Scientist: The target is a DUF3263 domain-containing protein from Nocardioidaceae: MLSVRDHMTLRLASAHYRYPARREADVHELLAMSPTLFWRHVHTLLDSPAALAAYPREVNRLRRLREQRRGARRAT

The starting binder is a nanobody, numbered sequentially along its chain: QVQLVESGGGLVQPGGSLRLSCAASGFTISTYTMNWYRQVPGQGLEWVTSIGRGGTTYYADSVKGRFTVSRDNPKSTVSLQMNSLKPEDTGVYYCMAMGTSFGGGDHWGQGTQVTVSS

Computed backbone of the complex, before any changes:
Amino acid sequence: MLSVRDHMTLRLASAHYRYPARREADVHELLAMSPTLFWRHVHTLLDSPAALAAYPREVNRLRRLREQRRGARRAT
Amino acid sequence: QVQLVESGGGLVQPGGSLRLSCAASGFTISTYTMNWYRQVPGQGLEWVTSIGRGGTTYYADSVKGRFTVSRDNPKSTVSLQMNSLKPEDTGVYYCMAMGTSFGGGDHWGQGTQVTVSS
């Protein structure tokens, strides 16, 4: 179900990078994607059952990070 | 006609080494991310390694430190040096040229058999 591009997208998104610009460079070199397109694709994949099945730890971690960013704008 | 042909597979004892080669014809690999996949007995297709257009490499955890991927764009070839081979590395190894997000279509080779047997 996941394409080769989808697998690589999830691995790059979940990999540890000390600097965001280095991930962006790898994404450009390996996927030919802009940072905007890349993260849009990541967020689409995070809602995919196939992605969760193949990369359960990575998808769950990335889902938590997405929710933490939403929660950081607390409406109290 | 676009074609990728893998070679260099064979039978090797655990701890041994093999070097796989992937030759492209009908296109140049310079604008492609090049990949190695393997079909392991009893399992699906498994990603092994990728090498980007500028030479940046990525490896599956199971092969990191043991395998080295390289490319020679003028010769339209990709190589995979496999060291410290284990029985778990047995499988059919495929070379693949990844299409761009707007170009579609991946190109796959026919595969080469690697057997690591004690």
């Amino acid at each position: 179900m996941l394409s080769v591009r989808d697998h690589m997208t999830l691995r790059l998104a979940s990999a540890h990078y000390r600097y965001p610009a280095r991930r962006e460079a790898d994404v450009h070199e390996l996927l030919a994607m802009s940072p905007t397109l890349f993260w849009r694709h990541v967020h689409t994949l995070l809602d995919s059952p196939a992605a969760l099945a193949a990369y359960p730890r990575e998808v769950n971690r990335l889902r938590r990070l997405r929710e933490q960013r939403r929660g950081a704008r607390r409406a109290t | 006609q676009v074609q990728l042909v893998e070679s260099g597979g064979g039978l090797v004892q655990p701890g041994g080494s093999l070097r796989l080669s992937c030759a492209a014809s009908g296109f140049t690999i310079s604008t492609y991310t090049m990949n190695w996949y393997r079909q392991v007995p009893g399992q699906g297709l498994e990603w092994v390694t990728s090498i980007g257009r500028g030479g940046t490499t990525y490896y599956a955890d199971s092969v990191k430190g043991r395998f080295t991927v390289s490319r020679d764009n003028p010769k339209s070839t990709v190589s995979l040096q496999m060291n410290s081979l284990k029985p778990e590395d047995t499988g059919v190894y495929y070379c693949m040229a990844m299409g761009t997000s707007f170009g579609g279509g991946d190109h796959w080779g026919q595969g080469t058999q690697v057997t690591v047997s004690s």

Colleague: Every structure and effect on binding here is computed, not measured.

Scientist: Does binding get better or worse when the binder's glycine 54 changes to arginine, threonine 56 to valine and threonine 100 to leucine?

Colleague: Far better, by prediction, so this variant becomes the reference for further mutations. The starting binder has no reliable docking position. Now, in CDR2, Arg54 and Val56 make backbone hydrogen bonds to target Glu29, which Val56 also rests against. In CDR3, Leu100 meets the target's nonpolar Leu31 and Ala32. Hydrophobic packing may help, but no single mutation can take the credit.

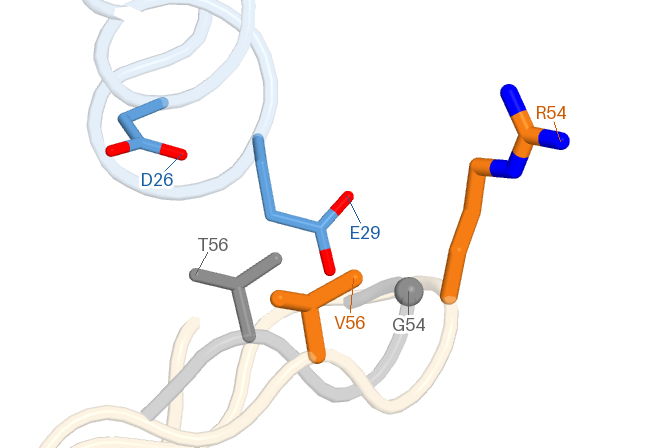
Threonine 56 to valine and glycine 54 to arginine near target Asp26 and Glu29, with old side chains gray, new ones orange and target residues blue. Here and below, any dashes link polar atoms that lie close in one sampled model; the text goes by what most predictions agree on, which may be fewer bonds.

Scientist: Does glycine 52 to proline disrupt association with the target?

Colleague: Yes, severely, the predictions say. Gly52 in CDR2 only grazes target Glu29 and Leu30, yet with proline no convincing complex emerges. The loop may need glycine's small size or backbone freedom.

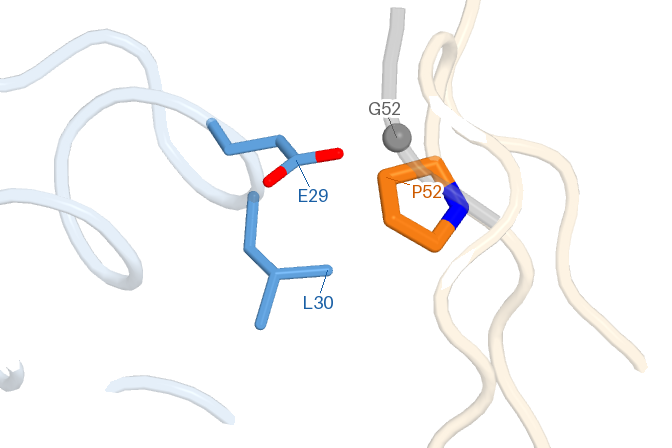
Glycine 52 to proline beside target Glu29 and Leu30.

Scientist: Predict how glycine 55 to leucine, glycine 99 to isoleucine and serine 101 to proline affect complex formation.

Colleague: It is predicted to be strongly disfavoured. In the reference, Gly55 in CDR2 brushes target Glu29, while in CDR3 Gly99 makes a backbone hydrogen bond to target Arg5 and Ser101 skims it. The variant has no dependable placement, perhaps because bulkier or stiffer residues distort the loops.

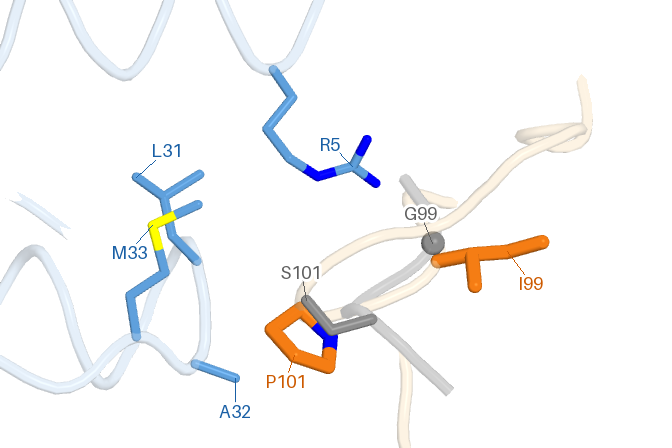
Serine 101 to proline and glycine 99 to isoleucine near target Arg5, Leu31 and Ala32.

Scientist: Would a variant with glycine 105 to lysine be preferred over the reference?

Colleague: Yes, it is predicted to bind better and becomes the reference. Neither residue at this CDR3 position keeps contact with the target. However, neighbouring Asp106 gains a salt bridge to target Arg5, while binder Met98 leaves target Val4. The benefit may be indirect, through loop shape.

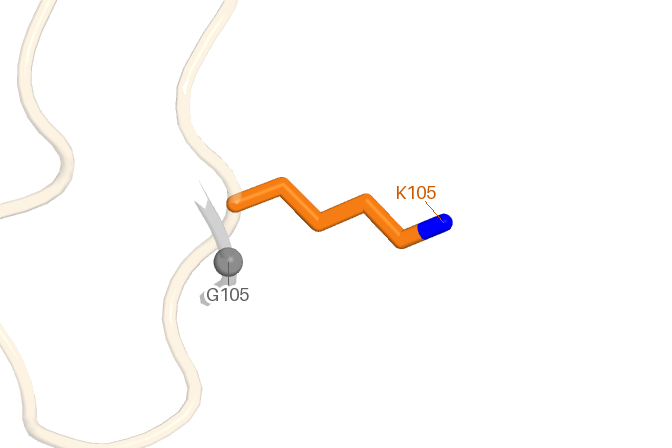
Glycine 105 to lysine, with no target residue close enough to draw.

Scientist: Would you expect arginine 53 to lysine, valine 56 to asparagine and tyrosine 58 to glutamine to loosen the binder's hold?

Colleague: Yes, the modelled hold loosens greatly. In the reference CDR2, Arg53 hydrogen-bonds to the backbone of target His28 and Glu29, Val56 lies against target Glu29, and Tyr58 against target Arg11 and Leu12. The variant cannot be placed reliably. Losing arginine's branched hydrogen-bond donors, or the nonpolar surface at 56 and 58, could be responsible.

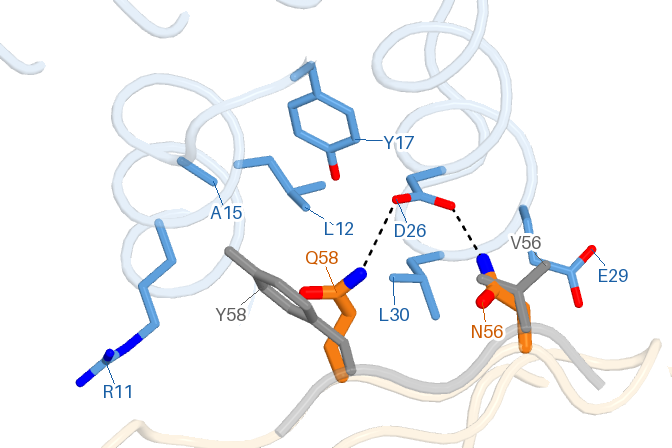
Tyrosine 58 to glutamine and valine 56 to asparagine near target Arg11, Leu12 and Glu29.

Scientist: Is binding better or worse with glycine 55 to proline?

Colleague: Far worse, by prediction, with no credible bound arrangement. Gly55 in the current reference makes a backbone hydrogen bond to target Glu29. Proline lacks an amide hydrogen and restricts the backbone, either of which could spoil that fit.

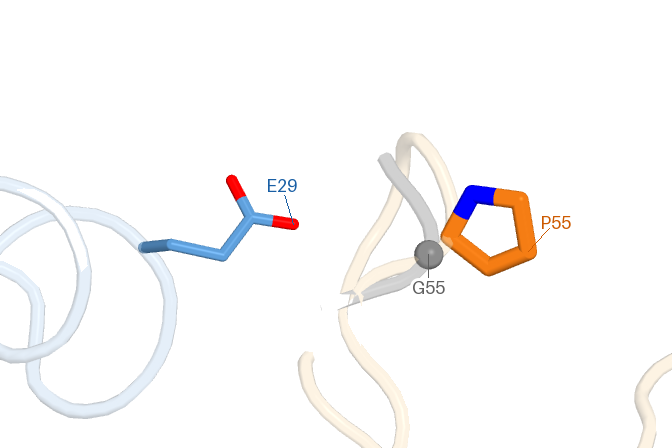
Glycine 55 to proline beside target Glu29.

Scientist: Does tyrosine 58 to phenylalanine disrupt association?

Colleague: No, predicted association improves, and this becomes the reference. Tyrosine's hydrogen bond to the backbone of target Arg11 goes, but the ring's packing extends from target Arg11 and Leu12 to Ala15 and Leu30. Binder Val56 also reaches target Asp26 and Leu30, and binder Met98 regains target Val4. This largely nonpolar patch seems to prefer a ring without a hydroxyl.

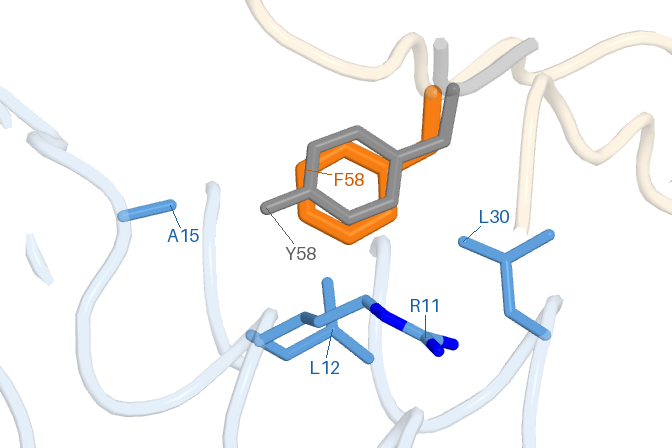
Tyrosine 58 to phenylalanine among target Arg11, Leu12, Ala15 and Leu30.

Scientist: What do you predict for complex formation with phenylalanine 58 to valine?

Colleague: It is expected to be heavily disfavoured. Valine contacts target Met8 instead of the ring's patch, and binder Arg53 loses its bonds to the backbone of target His28 and Glu29. New contacts elsewhere with target Val4 and Met8 do not compensate. Hydrophobicity apparently needs the ring's reach here.

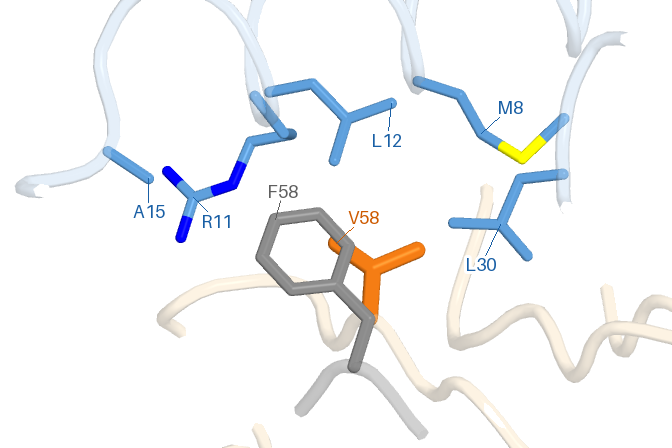
Phenylalanine 58 to valine near target Met8, Arg11, Leu12, Ala15 and Leu30.

Scientist: Would threonine 33 to valine be preferred for engaging the target?

Colleague: No, the reference is predicted to bind better. Both residues at this CDR1 position sit against target Leu30, but only threonine has a hydroxyl to bond with its backbone. That loss probably outweighs the new packing of binder Trp47 and Phe58 against target Met8.

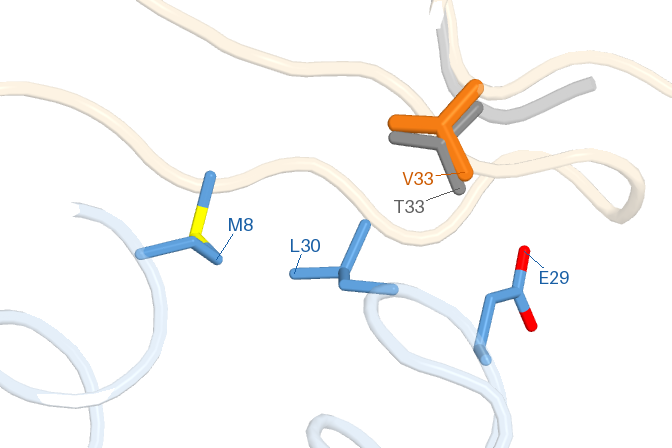
Threonine 33 to valine near target Met8, Glu29 and Leu30.

Scientist: Would valine 56 to arginine loosen the hold?

Colleague: Yes, it is expected to loosen. Arginine keeps the backbone bond to target Glu29 and gains a salt bridge to target Asp26, but approaches the like charge of target Arg22. Valine's packing against target Glu29 and Leu30 disappears, and binder Phe58 loses target Arg11 and Ala15. The salt bridge seems not to cover those costs.

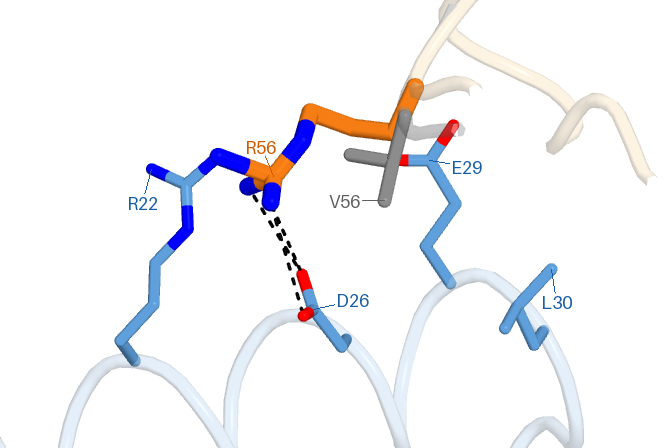
Valine 56 to arginine among target Arg22, Asp26, Glu29 and Leu30.

Scientist: Is binding better or worse with glycine 52 to asparagine, leucine 100 to isoleucine and aspartate 106 to lysine?

Colleague: Much worse, as modelled, with no trustworthy docking. In the reference, Gly52 skims target Glu29 and Leu30, Leu100 meets target Leu31, and Asp106 pairs with target Arg5. Lysine could turn that last attraction into repulsion, though the other mutations may matter as much.

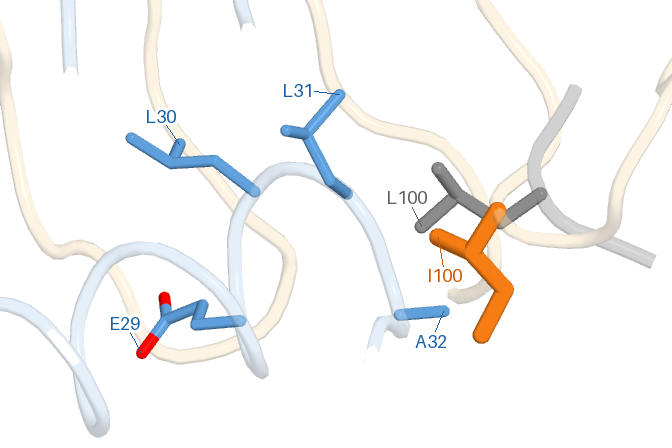
Leucine 100 to isoleucine near target Leu31 and Ala32, with the variant laid onto the reference pose.

Scientist: Do glycine 52 to leucine, valine 56 to methionine and leucine 100 to glutamine disrupt association?

Colleague: Yes, predicted association suffers badly, and no clear binding mode remains. Larger residues at 52 and 56 may crowd target Glu29 and Leu30, while glutamine puts a polar amide where leucine meets target Leu31. Their effects cannot be separated.

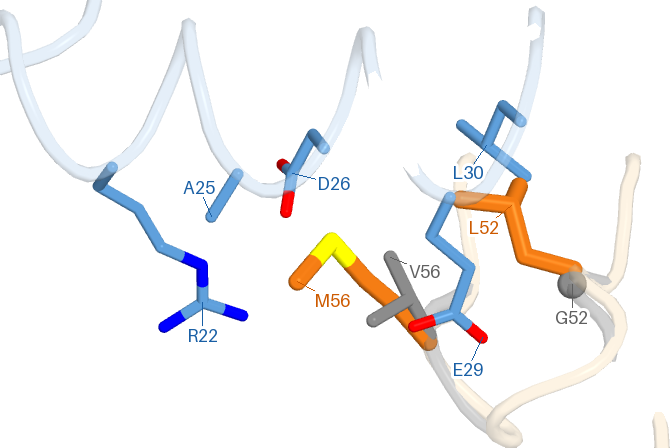
Valine 56 to methionine and glycine 52 to leucine near target Asp26, Glu29 and Leu30, with the variant laid onto the reference pose.

Scientist: Predict the effect on complex formation of arginine 54 to glycine, phenylalanine 58 to tyrosine and leucine 100 to threonine.

Colleague: These reversions are predicted to disfavour it strongly. Gly54 keeps the backbone bond to target Glu29. Tyr58 leaves target Arg11, Leu12 and Ala15 and bonds to target Asp26, while binder Val56 loses its packing against target Asp26 and Leu30. Thr100 only brushes leucine's partner, target Leu31. Poorer packing in both loops is a plausible cause.

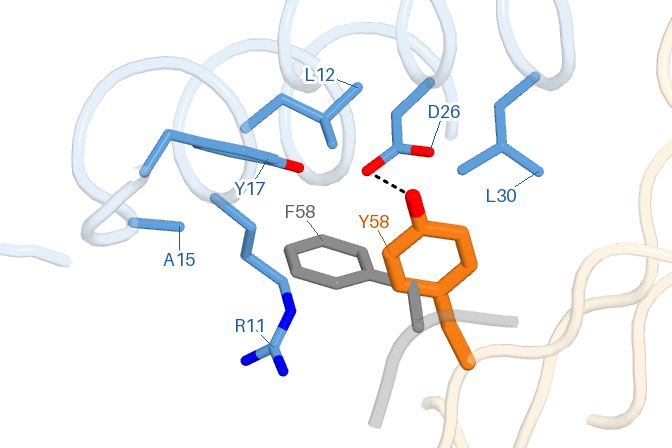
Phenylalanine 58 to tyrosine near target Arg11, Leu12, Asp26 and Leu30.

Scientist: Would a variant with glycine 99 to alanine, phenylalanine 102 to proline and glycine 104 to aspartate be preferred?

Colleague: Yes, it is computed to bind better and becomes the reference. The contacts of these CDR3 residues do not explain why. Ala99 keeps the backbone bond to target Arg5, position 104 loses a glancing touch there, and 102 has no lasting contact before or after. A less flexible loop is one possibility.

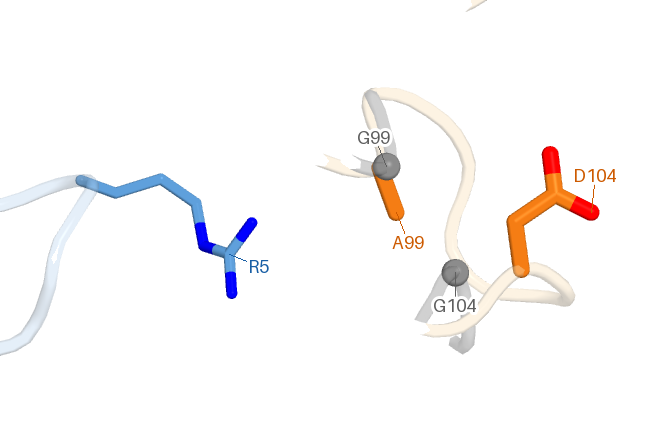
Glycine 99 to alanine and glycine 104 to aspartate, with target Arg5.

Scientist: Would you expect valine 56 to lysine to loosen the hold?

Colleague: Yes, the predicted hold loosens. Lysine retains packing against target Asp26 and Leu30, though not Glu29, and forms a salt bridge to that aspartate. As with arginine, the charge lies near target Arg22, and binder Phe58 loses target Arg11 and Ala15. Long, positive side chains seem poorly suited here.

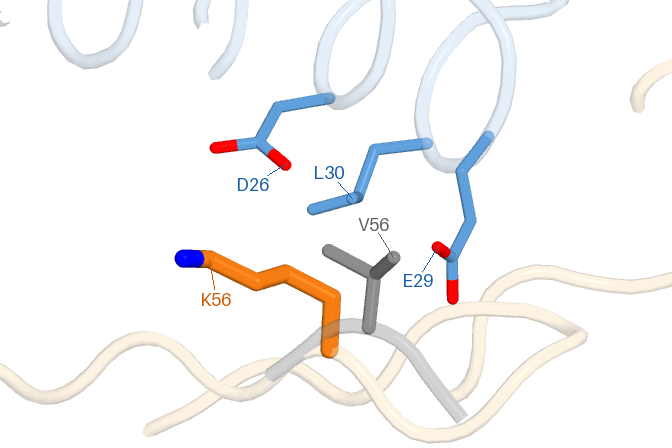
Valine 56 to lysine beside target Asp26, Glu29 and Leu30.

Scientist: Does binding get better or worse with threonine 33 to alanine, asparagine 35 to threonine and glycine 52 to tyrosine?

Colleague: Far worse, by prediction, and the binder shifts on the target. In CDR1, Ala33 loses target Leu30, and position 35 trades a faint touch on target Met8 for packing against target Val4. Tyr52 now lies against target Leu30 and bonds to its backbone, but binder Arg53 loses its hydrogen bonds to target His28 and Glu29. The bulky ring may displace CDR2.

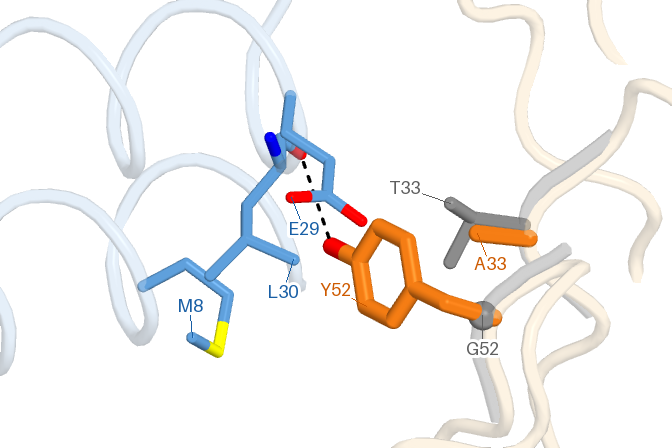
Glycine 52 to tyrosine and threonine 33 to alanine near target Met8, Glu29 and Leu30, with the old binder laid onto the new pose.

Scientist: Do arginine 53 to tyrosine, leucine 100 to isoleucine and aspartate 106 to serine disrupt association?

Colleague: Yes, greatly, according to the predictions. Tyr53 stays against target Glu29 but lacks arginine's side-chain bonds to the target backbone. Ile100 keeps target Ala32 but loses target Leu31, and gains a backbone bond to target Arg5 as binder Ala99 loses its own. Ser106 cannot form the salt bridge to that arginine. Any of these losses may contribute.

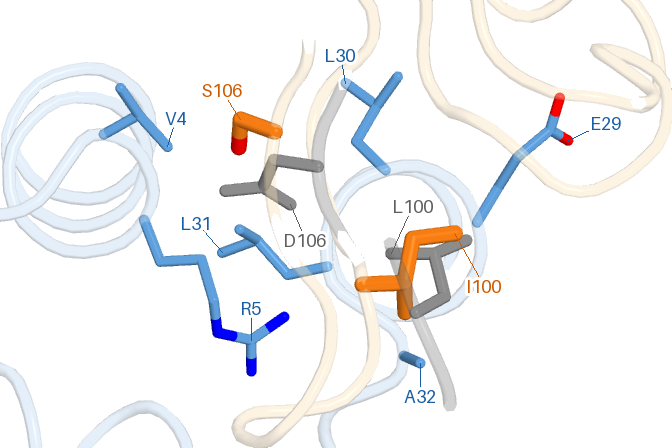
Leucine 100 to isoleucine and aspartate 106 to serine near target Arg5, Leu31 and Ala32.

Scientist: Which design is best overall?

Colleague: The reference carrying Arg54, Val56, Phe58, Ala99, Leu100, Pro102, Asp104 and Lys105. Its interface is modelled with confidence, and it is predicted to bind far better than the start: QVQLVESGGGLVQPGGSLRLSCAASGFTISTYTMNWYRQVPGQGLEWVTSIGRRGVTFYADSVKGRFTVSRDNPKSTVSLQMNSLKPEDTGVYYCMAMALSPGDKDHWGQGTQVTVSS

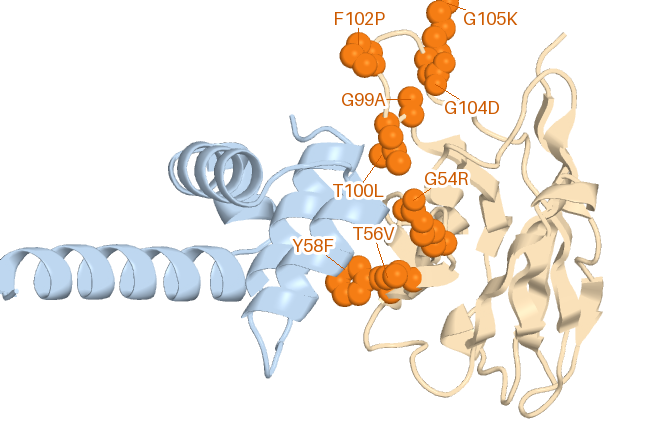
The final complex, with the target pale blue, the binder pale orange and side chains that differ from the start as orange spheres.

Scientist: What does this target want from a binder?

Colleague: The predictions favour a CDR2 whose backbone, from 53 to 56, hydrogen-bonds to target Glu29, with Arg53 also reaching the target's backbone. They favour compact, nonpolar valine at 56, phenylalanine at 58 against target Arg11, Leu12, Ala15 and Leu30, and threonine's hydroxyl at 33 for the backbone of target Leu30. Framework Trp47 adds packing against target Arg11.

In CDR3, the favoured design sets Met96 and Met98 against the target helix around Val4, Leu100 against target Leu31 and Ala32, and acidic Asp106 and the Ala99 backbone at target Arg5. Loop residues without contacts can matter too, as Lys105 suggests.

The predictions argue against proline at binder positions 52 and 55, long positive side chains at 56, and losing the ring at 58. Keeping Gly52, Arg53, Leu100 and Asp106 also looks prudent, though that evidence comes mostly from combined mutations.